Biochemist: The target is the outer-membrane lipoprotein LolB: MAAVAGRAWRRLAGAAMLLALAACGTLPQPTGQPAADAFSRAGRFAITATETSDGTQQAVQGGFVWRDDGNRYQLDLTTPLGSTEARVEGQPGAAMLTRSNGTRMQAPDPDSLAEDALGSPVPVSGLRDWLRGKPGEPAPQALQSDAQGHPASFTQRGWQARLSRYDAQGPQLLVLERLEGTRRIVVRLVVDSP

The starting binder is a nanobody: QVQLVESGGGLVQAGGSLRLSCAASESLSGFLAIGWFRQAPGPEREFVATISIATGITYYRNSVKGRFTISRDNAKNTVYLQMNNMKPEDTAVYYCAAESLDNDLRGPGYNYWGQGTQVTVSS

A model of the two together, with the target as the first chain:
Amino acid sequence: MAAVAGRAWRRLAGAAMLLALAACGTLPQPTGQPAADAFSRAGRFAITATETSDGTQQAVQGGFVWRDDGNRYQLDLTTPLGSTEARVEGQPGAAMLTRSNGTRMQAPDPDSLAEDALGSPVPVSGLRDWLRGKPGEPAPQALQSDAQGHPASFTQRGWQARLSRYDAQGPQLLVLERLEGTRRIVVRLVVDSP
Amino acid sequence: QVQLVESGGGLVQAGGSLRLSCAASESLSGFLAIGWFRQAPGPEREFVATISIATGITYYRNSVKGRFTISRDNAKNTVYLQMNNMKPEDTAVYYCAAESLDNDLRGPGYNYWGQGTQVTVSS
């Protein structure tokens, strides 16, 4: 009884050590590998809306954090002090806005939700590609590249985009311009260094 | 440091024409937009016209549409305001202003301003 129990205990202890090593080798990795398009970028933004008939301007600014696992994205919009004011999250065809007061709104696309949160049009649906410097669909028009072959200037999704200051992950400066009716909208994003 | 220098102001009779120039100390390609503003006696500068450097699209205050034309010469780093069919209410100090491409998020609107040039329209 004791000898058999002792052997069973040493085998269980050895198996537990091996299982612990196997568990260390199989410790919870992020479920699934990151998709090829997974990324994260954070920084600050400013949006300026100018009435073209009289030149009056309104502006909003803050911080952003984009987290993307290749399937779902999450955009956090923060105050200048870093507190999350609103979150837009989802996937193609399904987006949700959550405000700091707990209010939630759903839409098929994120752009209308971001506009509701920020008071100005914001091309969240394009930012997924542009933050990586990889304009996707629909094919960009008037594409020009910088000396290193990165996309630098193009029109896509109704926005004129200027991308520059590329690091290994993508552009650190994005300047997006659109005329919407009588309003000229300029969205600037400055991405933090890694 | 970016400098903008206006020229071409002066006295003109109602119905006349005048062309303002704004010479930039740097290439226009470093700007998002360049525009003209004016100030008559009073506290506020009034928008007149803007040209987007990247798109070439021009925007005008409604009261000058069809009379004023903004244009650029990239080789000379210069933006022009052609003012036709001028009216006494166009009398003002005219300022050139530029919106830099990268403004470090230092707020909305135009980052650089010229010193201004007087335009006077006699009746």
């Amino acid at each position: 009884m004791a000898a058999v129990a002792g052997r069973a205990w040493r085998r269980l202890a050895g198996a537990a050590m091996l299982l612990a090593l196997a568990a260390c080798g199989t410790l919870p990795q992020p479920t699934g590998q990151p998709a090829a398009d997974a990324f994260s970028r954070a920084g600050r933004f400013a949006i300026t809306a100018t009435e073209t008939s009289d030149g009056t301007q309104q502006a909003v600014q803050g911080g952003f954090v984009w987290r993307d696992d290749g399937n779902r994205y999450q955009l956090d919009l923060t105050t200048p002090l870093g507190s999350t004011e609103a979150r837009v999250e989802g996937q193609p065809g399904a987006a949700m806005l959550t405000r700091s007061n707990g209010t939630r709104m759903q839409a098929p696309d994120p752009d209308s939700l971001a506009e509701d949160a920020l008071g100005s049009p914001v091309p969240v649906s394009g930012l997924r590609d542009w933050l990586r410097g990889k304009p996707g669909e629909p094919a960009p028009q008037a594409l020009q590249s910088d000396a290193q072959g990165h996309p630098a200037s193009f029109t896509q999704r109704g926005w004129q985009a200027r991308l520059s200051r590329y690091d290994a992950q993508g552009p650190q400066l994005l300047v997006l311009e659109r005329l919407e009716g009588t309003r000229r909208i300029v969205v600037r994003l400055v991405v933090d260094s890694p | 440091q970016v400098q903008l220098v206006e020229s071409g102001g002066g006295l003109v009779q109602a119905g006349g024409s005048l062309r303002l120039s704004c010479a930039a100390s740097e290439s226009l390609s470093g700007f998002l937009a360049i525009g003209w503003f004016r100030q008559a006696p009073g506290p506020e500068r009034e928008f007149v016209a803007t040209i987007s450097i990247a798109t070439g699209i021009t925007y005008y205050r409604n009261s000058v549409k069809g009379r004023f034309t903004i244009s650029r010469d990239n080789a000379k780093n210069t933006v022009y305001l052609q003012m036709n069919n001028m009216k006494p209410e166009d009398t003002a100090v005219y300022y050139c202003a530029a919106e830099s491409l990268d403004n470090d998020l230092r707020g909305p609107g135009y980052n650089y301003w010229g010193q201004g040039t007087q335009v006077t329209v006699s009746s």

Where do they meet?

Structural biologist: Mostly on LolB's strands. Numbering each chain sequentially, without an antibody scheme, the site mixes arginines, including R165, R184 and R188, with hydrophobic residues such as V175, V186 and V190. All three binder CDR loops take part. Every structure and outcome here is a computed prediction, with no laboratory measurement behind it.

Biochemist: Call the best design so far the template. For the first trial, would you keep N103->D + L105->A or drop it?

Structural biologist: Drop it; predicted binding suffers greatly. In binder CDR3, N103 rests against target R188, while L105 nestles among target R44, F45, A46, R188 and V190. The variant has no reliable placement. Alanine probably leaves that patch underfilled, but either substitution could be responsible.

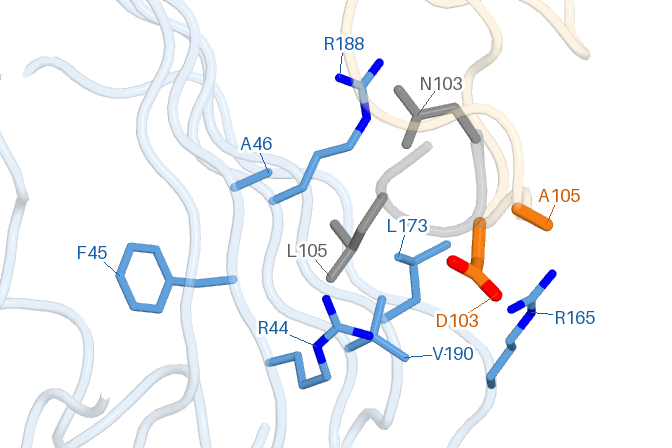
L105->A + N103->D is laid onto the template's pose near target F45, R188 and V190, with old side chains gray, new ones orange and target residues blue. Here and below, any dashes link polar atoms that lie close in one sampled model; only those that persist from model to model count as bonds in the text.

Biochemist: Does S52->E + L101->F + G107->Q + P108->S weaken or strengthen the association?

Structural biologist: It weakens it sharply in the prediction, leaving no convincing pose. Binder S52 in CDR2 hydrogen-bonds to target E177, so glutamate may bring like charges together. The CDR3 substitutions could also disturb L101 against target R162 and V175, and P108 against target T48 and A59.

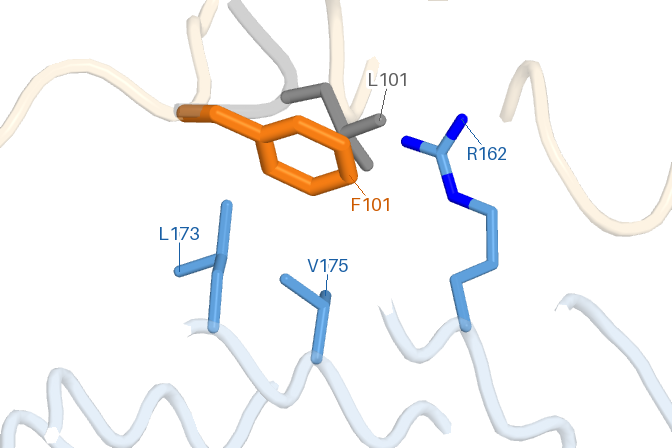
L101->F is shown beside target R162, L173 and V175.

Biochemist: I'm deciding whether to order N103->E. Does it bind better or worse than the template?

Structural biologist: Much worse; expected binding drops steeply. An acid might seem a natural replacement for the asparagine touching target R188, yet the binder loses any dependable pose. The contacts don't explain why.

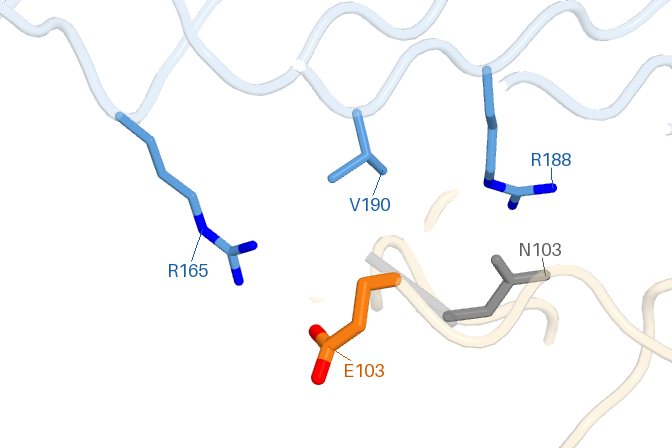
N103->E is laid onto the template's pose near target R165, R188 and V190.

Biochemist: Is binding preserved with T55->I + N103->Q?

Structural biologist: Preserved and greatly improved, as modelled, so this becomes the template. In CDR2, isoleucine keeps threonine's contact with target Q160 and also reaches E177 and R178. Binder Q103 still lies against target R188 and adds a backbone hydrogen bond to it. Binder L32 gains contact with target E177, while binder S29 loses its backbone bond to target R162. This trial alone can't divide the credit.

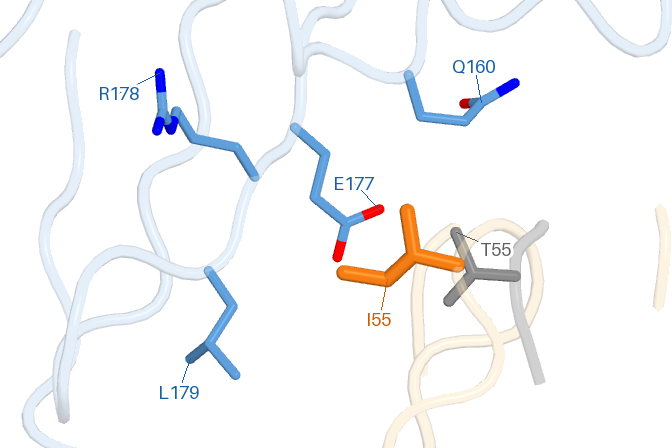
T55->I is shown with target Q160, E177, R178 and L179.

Biochemist: Would you keep or drop I55->Q + Y59->N + D104->Y + P108->Q?

Structural biologist: Drop it; computed binding is far poorer, with no settled pose. In the template, binder Y59 in CDR2 leans on target T52 and R184, and binder D104 in CDR3 forms a salt bridge with target R165. Losing the ring or the charge could plausibly hurt.

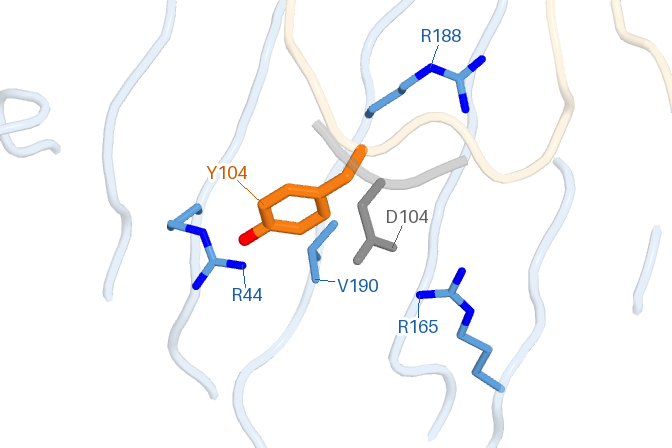
D104->Y is laid onto the template's pose near target R44, R165 and R188.

Biochemist: Does L32->W + A54->Q weaken or strengthen binding?

Structural biologist: It is predicted to weaken it severely. Binder L32 in CDR1 fits against target V175, E177 and V186, and binder A54 in CDR2 against target Q160. Both replacements are larger, so crowding may be why the variant can't be placed reliably.

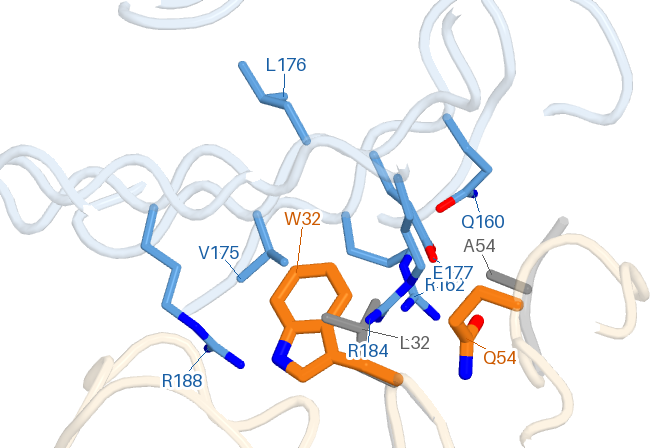
L32->W + A54->Q is laid onto the template's pose near target Q160, V175 and E177.

Biochemist: Suppose I order L32->V + A54->Y + L101->V + D104->Y. Is it better or worse than the template?

Structural biologist: Far worse in predicted binding, and no clear pose emerges. It shortens the leucines touching target V175, puts a bulky ring by target Q160 and removes an acid paired with target R165. Their separate effects can't be untangled here.

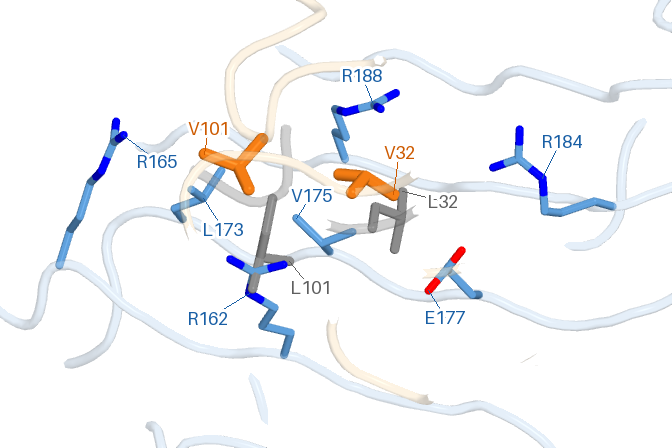
L32->V + L101->V is shown near target R162, V175 and E177.

Biochemist: Is binding preserved with I55->S?

Structural biologist: Yes, predicted binding is essentially preserved, and the template keeps I55. Serine still touches target Q160 but gives up E177 and R178. That extra packing seems dispensable, which suggests binder Q103 mattered more in the earlier gain.

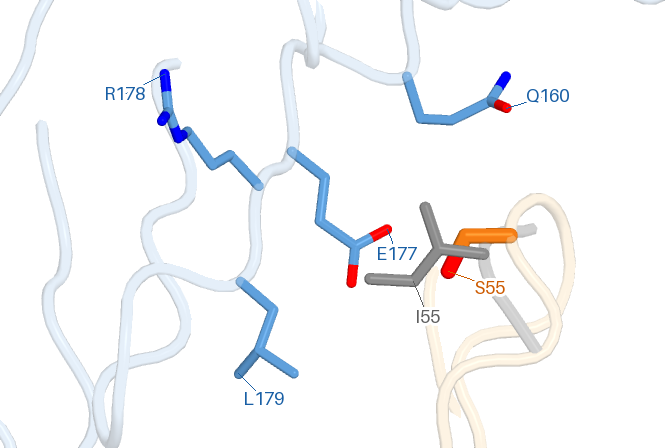
I55->S is shown with target Q160, E177, R178 and L179.

Biochemist: Keep or drop L32->E + S52->R + A54->N + Y59->D?

Structural biologist: Drop it; modelled binding suffers badly, and the pose becomes uncertain. It puts a charge against target V175 and V186, replaces the small serine bonded to target E177, and takes the ring away from target T52 and R184. Any of those could be costly.

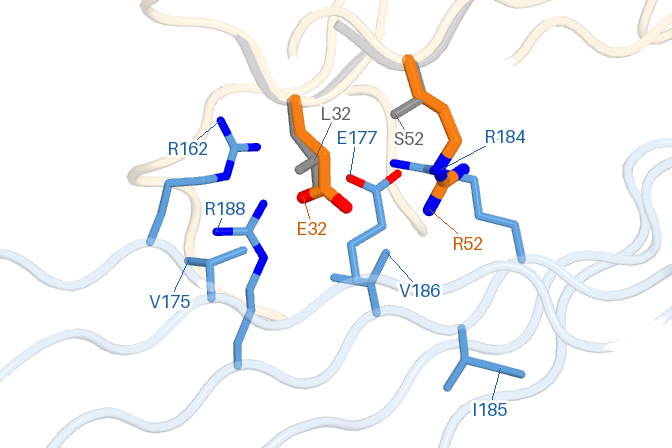
L32->E + S52->R is laid onto the template's pose near target V175, E177 and V186.

Biochemist: Does I55->L + Y59->V + E99->A + G107->R weaken or strengthen the association?

Structural biologist: Weakens it, according to the prediction. Binder L55 keeps isoleucine's contacts, and R107, like the glycine before it, finds no steady partner. Binder V59 holds target T52 but loses R184, while A99 in CDR3 gives up the salt bridge to that same arginine. A looser hold on R184 is a plausible cause, although binder S52 and I57 now touch it.

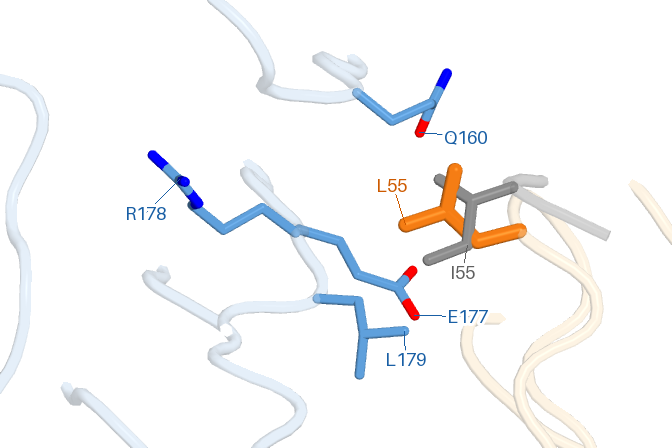
I55->L is shown with target Q160, E177, R178 and L179.

Biochemist: I'm considering ordering L32->R + I55->L. Does it bind better or worse?

Structural biologist: Much worse, as computed, with no trustworthy pose. Leucine at binder position 55 keeps its contacts in the previous trial, so I suspect R32. It brings a long, charged side chain to target V175 and V186, with target arginines close by.

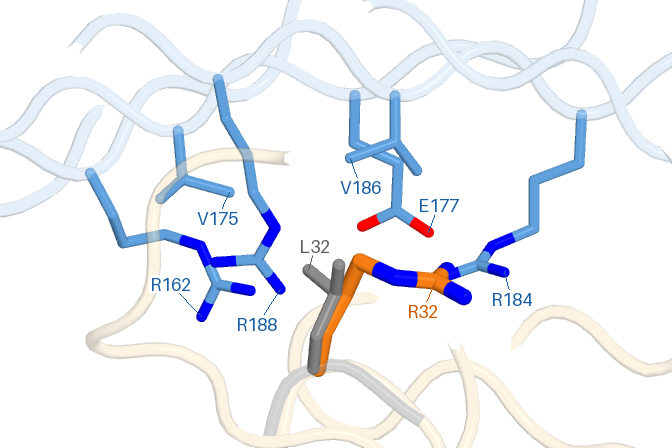
L32->R is laid onto the template's pose near target V175, V186 and R188.

Biochemist: Is binding preserved with Y59->L alone?

Structural biologist: No, predicted binding is greatly reduced. Leucine keeps the contact with target T52 but loses R184. Tyrosine's flat ring and hydroxyl probably suit that arginine in a way a branched hydrocarbon can't match.

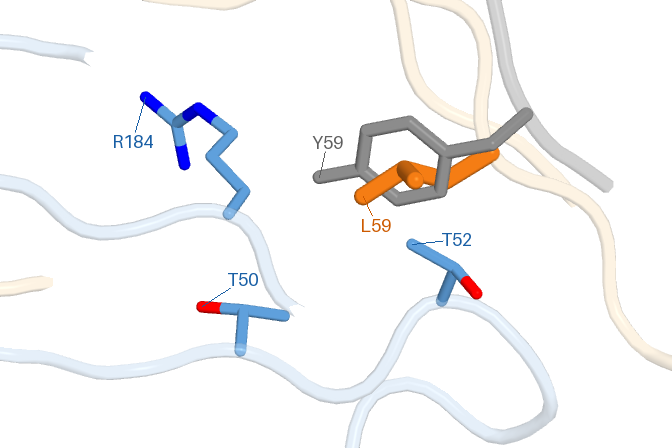
Y59->L is shown with target T50, T52 and R184.

Biochemist: Would you keep D102->W or drop it?

Structural biologist: Drop it; expected binding falls a long way. This CDR3 aspartate forms a salt bridge with target R165. Tryptophan instead lies against target L173 and V190, and binder L105 loses touch with target F45. The hydrophobic contact apparently can't make up for those losses.

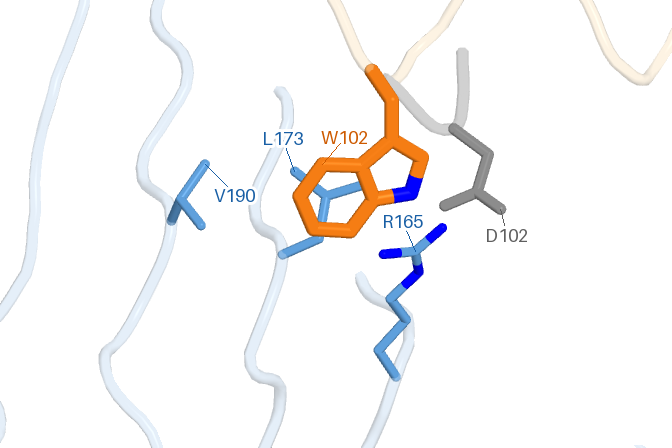
D102->W is shown near target R165, L173 and V190, with the old binder laid onto the new pose.

Biochemist: Does L32->F + Y59->N + L101->V + Q103->D weaken or strengthen binding?

Structural biologist: It weakens predicted binding drastically, and the binder has no assured placement. Removing the tyrosine by target R184 and putting an acid by target R188 both echo earlier losses. The substitutions around target V175 may contribute too.

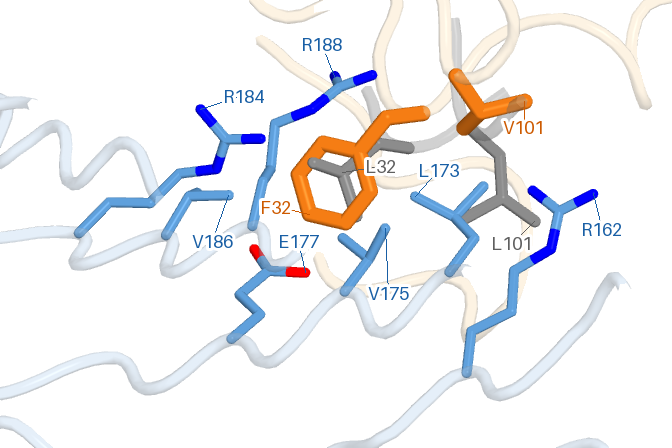
L32->F + L101->V is shown near target R162, V175 and V186.

Biochemist: If I order L32->V alone, is it better or worse than the template?

Structural biologist: Better; predicted binding improves, and V32 joins the template. Valine only grazes target V175, E177 and V186, where leucine sits snugly. However, binder F31 gains a backbone hydrogen bond to target R162, and binder Y59 gains contact with target T50 and a hydrogen bond to R184. The smaller side chain may let its neighbors settle. The earlier loss involving V32 therefore probably reflects the substitutions accompanying it.

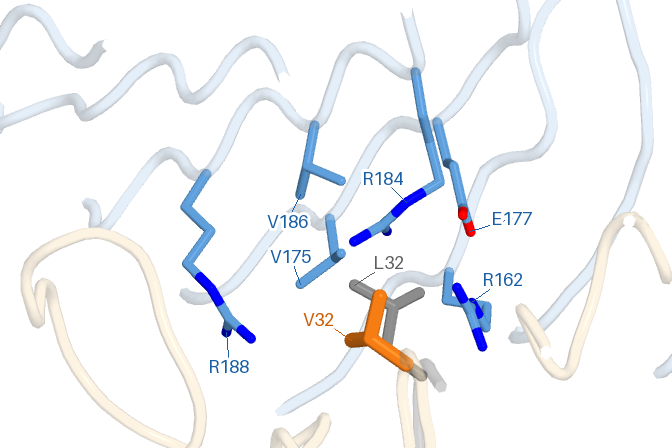
L32->V is shown with target R162, V175, E177 and V186.

Biochemist: Is binding preserved with F31->L + D104->L?

Structural biologist: No, it's much reduced in the prediction. Binder L31 in CDR1 retains the backbone bond to target R162. Binder L104 trades the salt bridge with target R165 for packing against R188 and V190, while binder L105 loses target F45 and V190. I suspect the missing acid, but the missing ring could matter too.

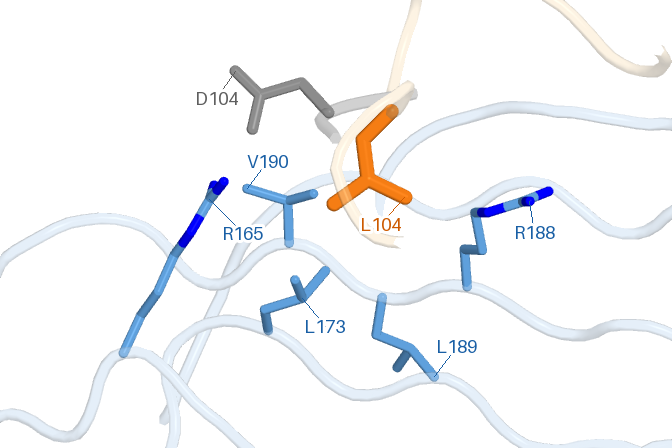
D104->L is shown with target R165, R188 and V190.

Biochemist: Would you keep or drop A54->G + R106->D + G107->F + P108->V?

Structural biologist: Keep it; modelled binding improves, making this the template. In CDR3, R106 only brushes target Q61, whereas D106 forms a salt bridge with target R44. Binder G54 has less contact with target Q160 and R162, binder F107 has no steady partner, and binder V108 keeps target T48 but loses A59. Binder I55 also gains packing against target R178 and L179. The charge reversal is an appealing explanation on this arginine-rich surface, but no trial isolates it.

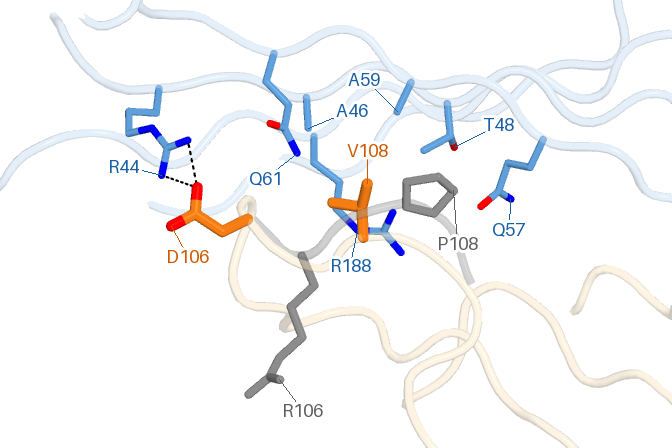
P108->V + R106->D is shown with target R44, T48, A59 and Q61.

Biochemist: Which design is best overall?

Structural biologist: That one, predicted to bind far better than the start. It carries L32->V + A54->G + T55->I + N103->Q + R106->D + G107->F + P108->V.

Its sequence is: QVQLVESGGGLVQAGGSLRLSCAASESLSGFVAIGWFRQAPGPEREFVATISIGIGITYYRNSVKGRFTISRDNAKNTVYLQMNNMKPEDTAVYYCAAESLDQDLDFVGYNYWGQGTQVTVSS

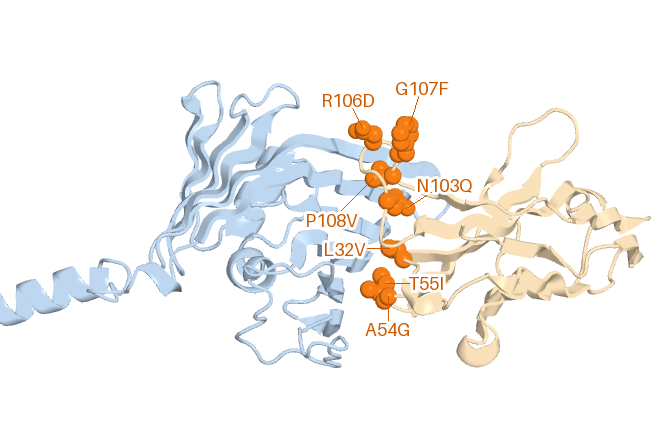
The final complex shows the target in pale blue and the binder in pale orange, with side chains that differ from the start as orange spheres.

Biochemist: So what does this target want from a binder?

Structural biologist: The predictions favor well-placed partners for its arginines. Binder acids E99, D102 and D106 pair with target R184, R165 and R44, respectively, and binder D104 seems worth retaining. Binder Y59 also engages target R184, while neutral Q103 and the backbone of S100 meet target R188.

They also favor moderately sized hydrophobic side chains against the strands: binder L105 at target F45, A46 and V190, binder L101 at target V175, and binder V32 at target V186. Small, polar S52 on the binder bonds to target E177, and binder position 55 accepts either isoleucine or serine.

The clearest things to avoid in the binder are leucine at 59, tryptophan at 102 and glutamate at 103, each predicted to be very costly alone. Bulky or charged residues at 32 and a shortened 105 also look unfavorable, though that evidence comes from combined substitutions. Even on this positively charged surface, the predictions favor an acid only at certain positions.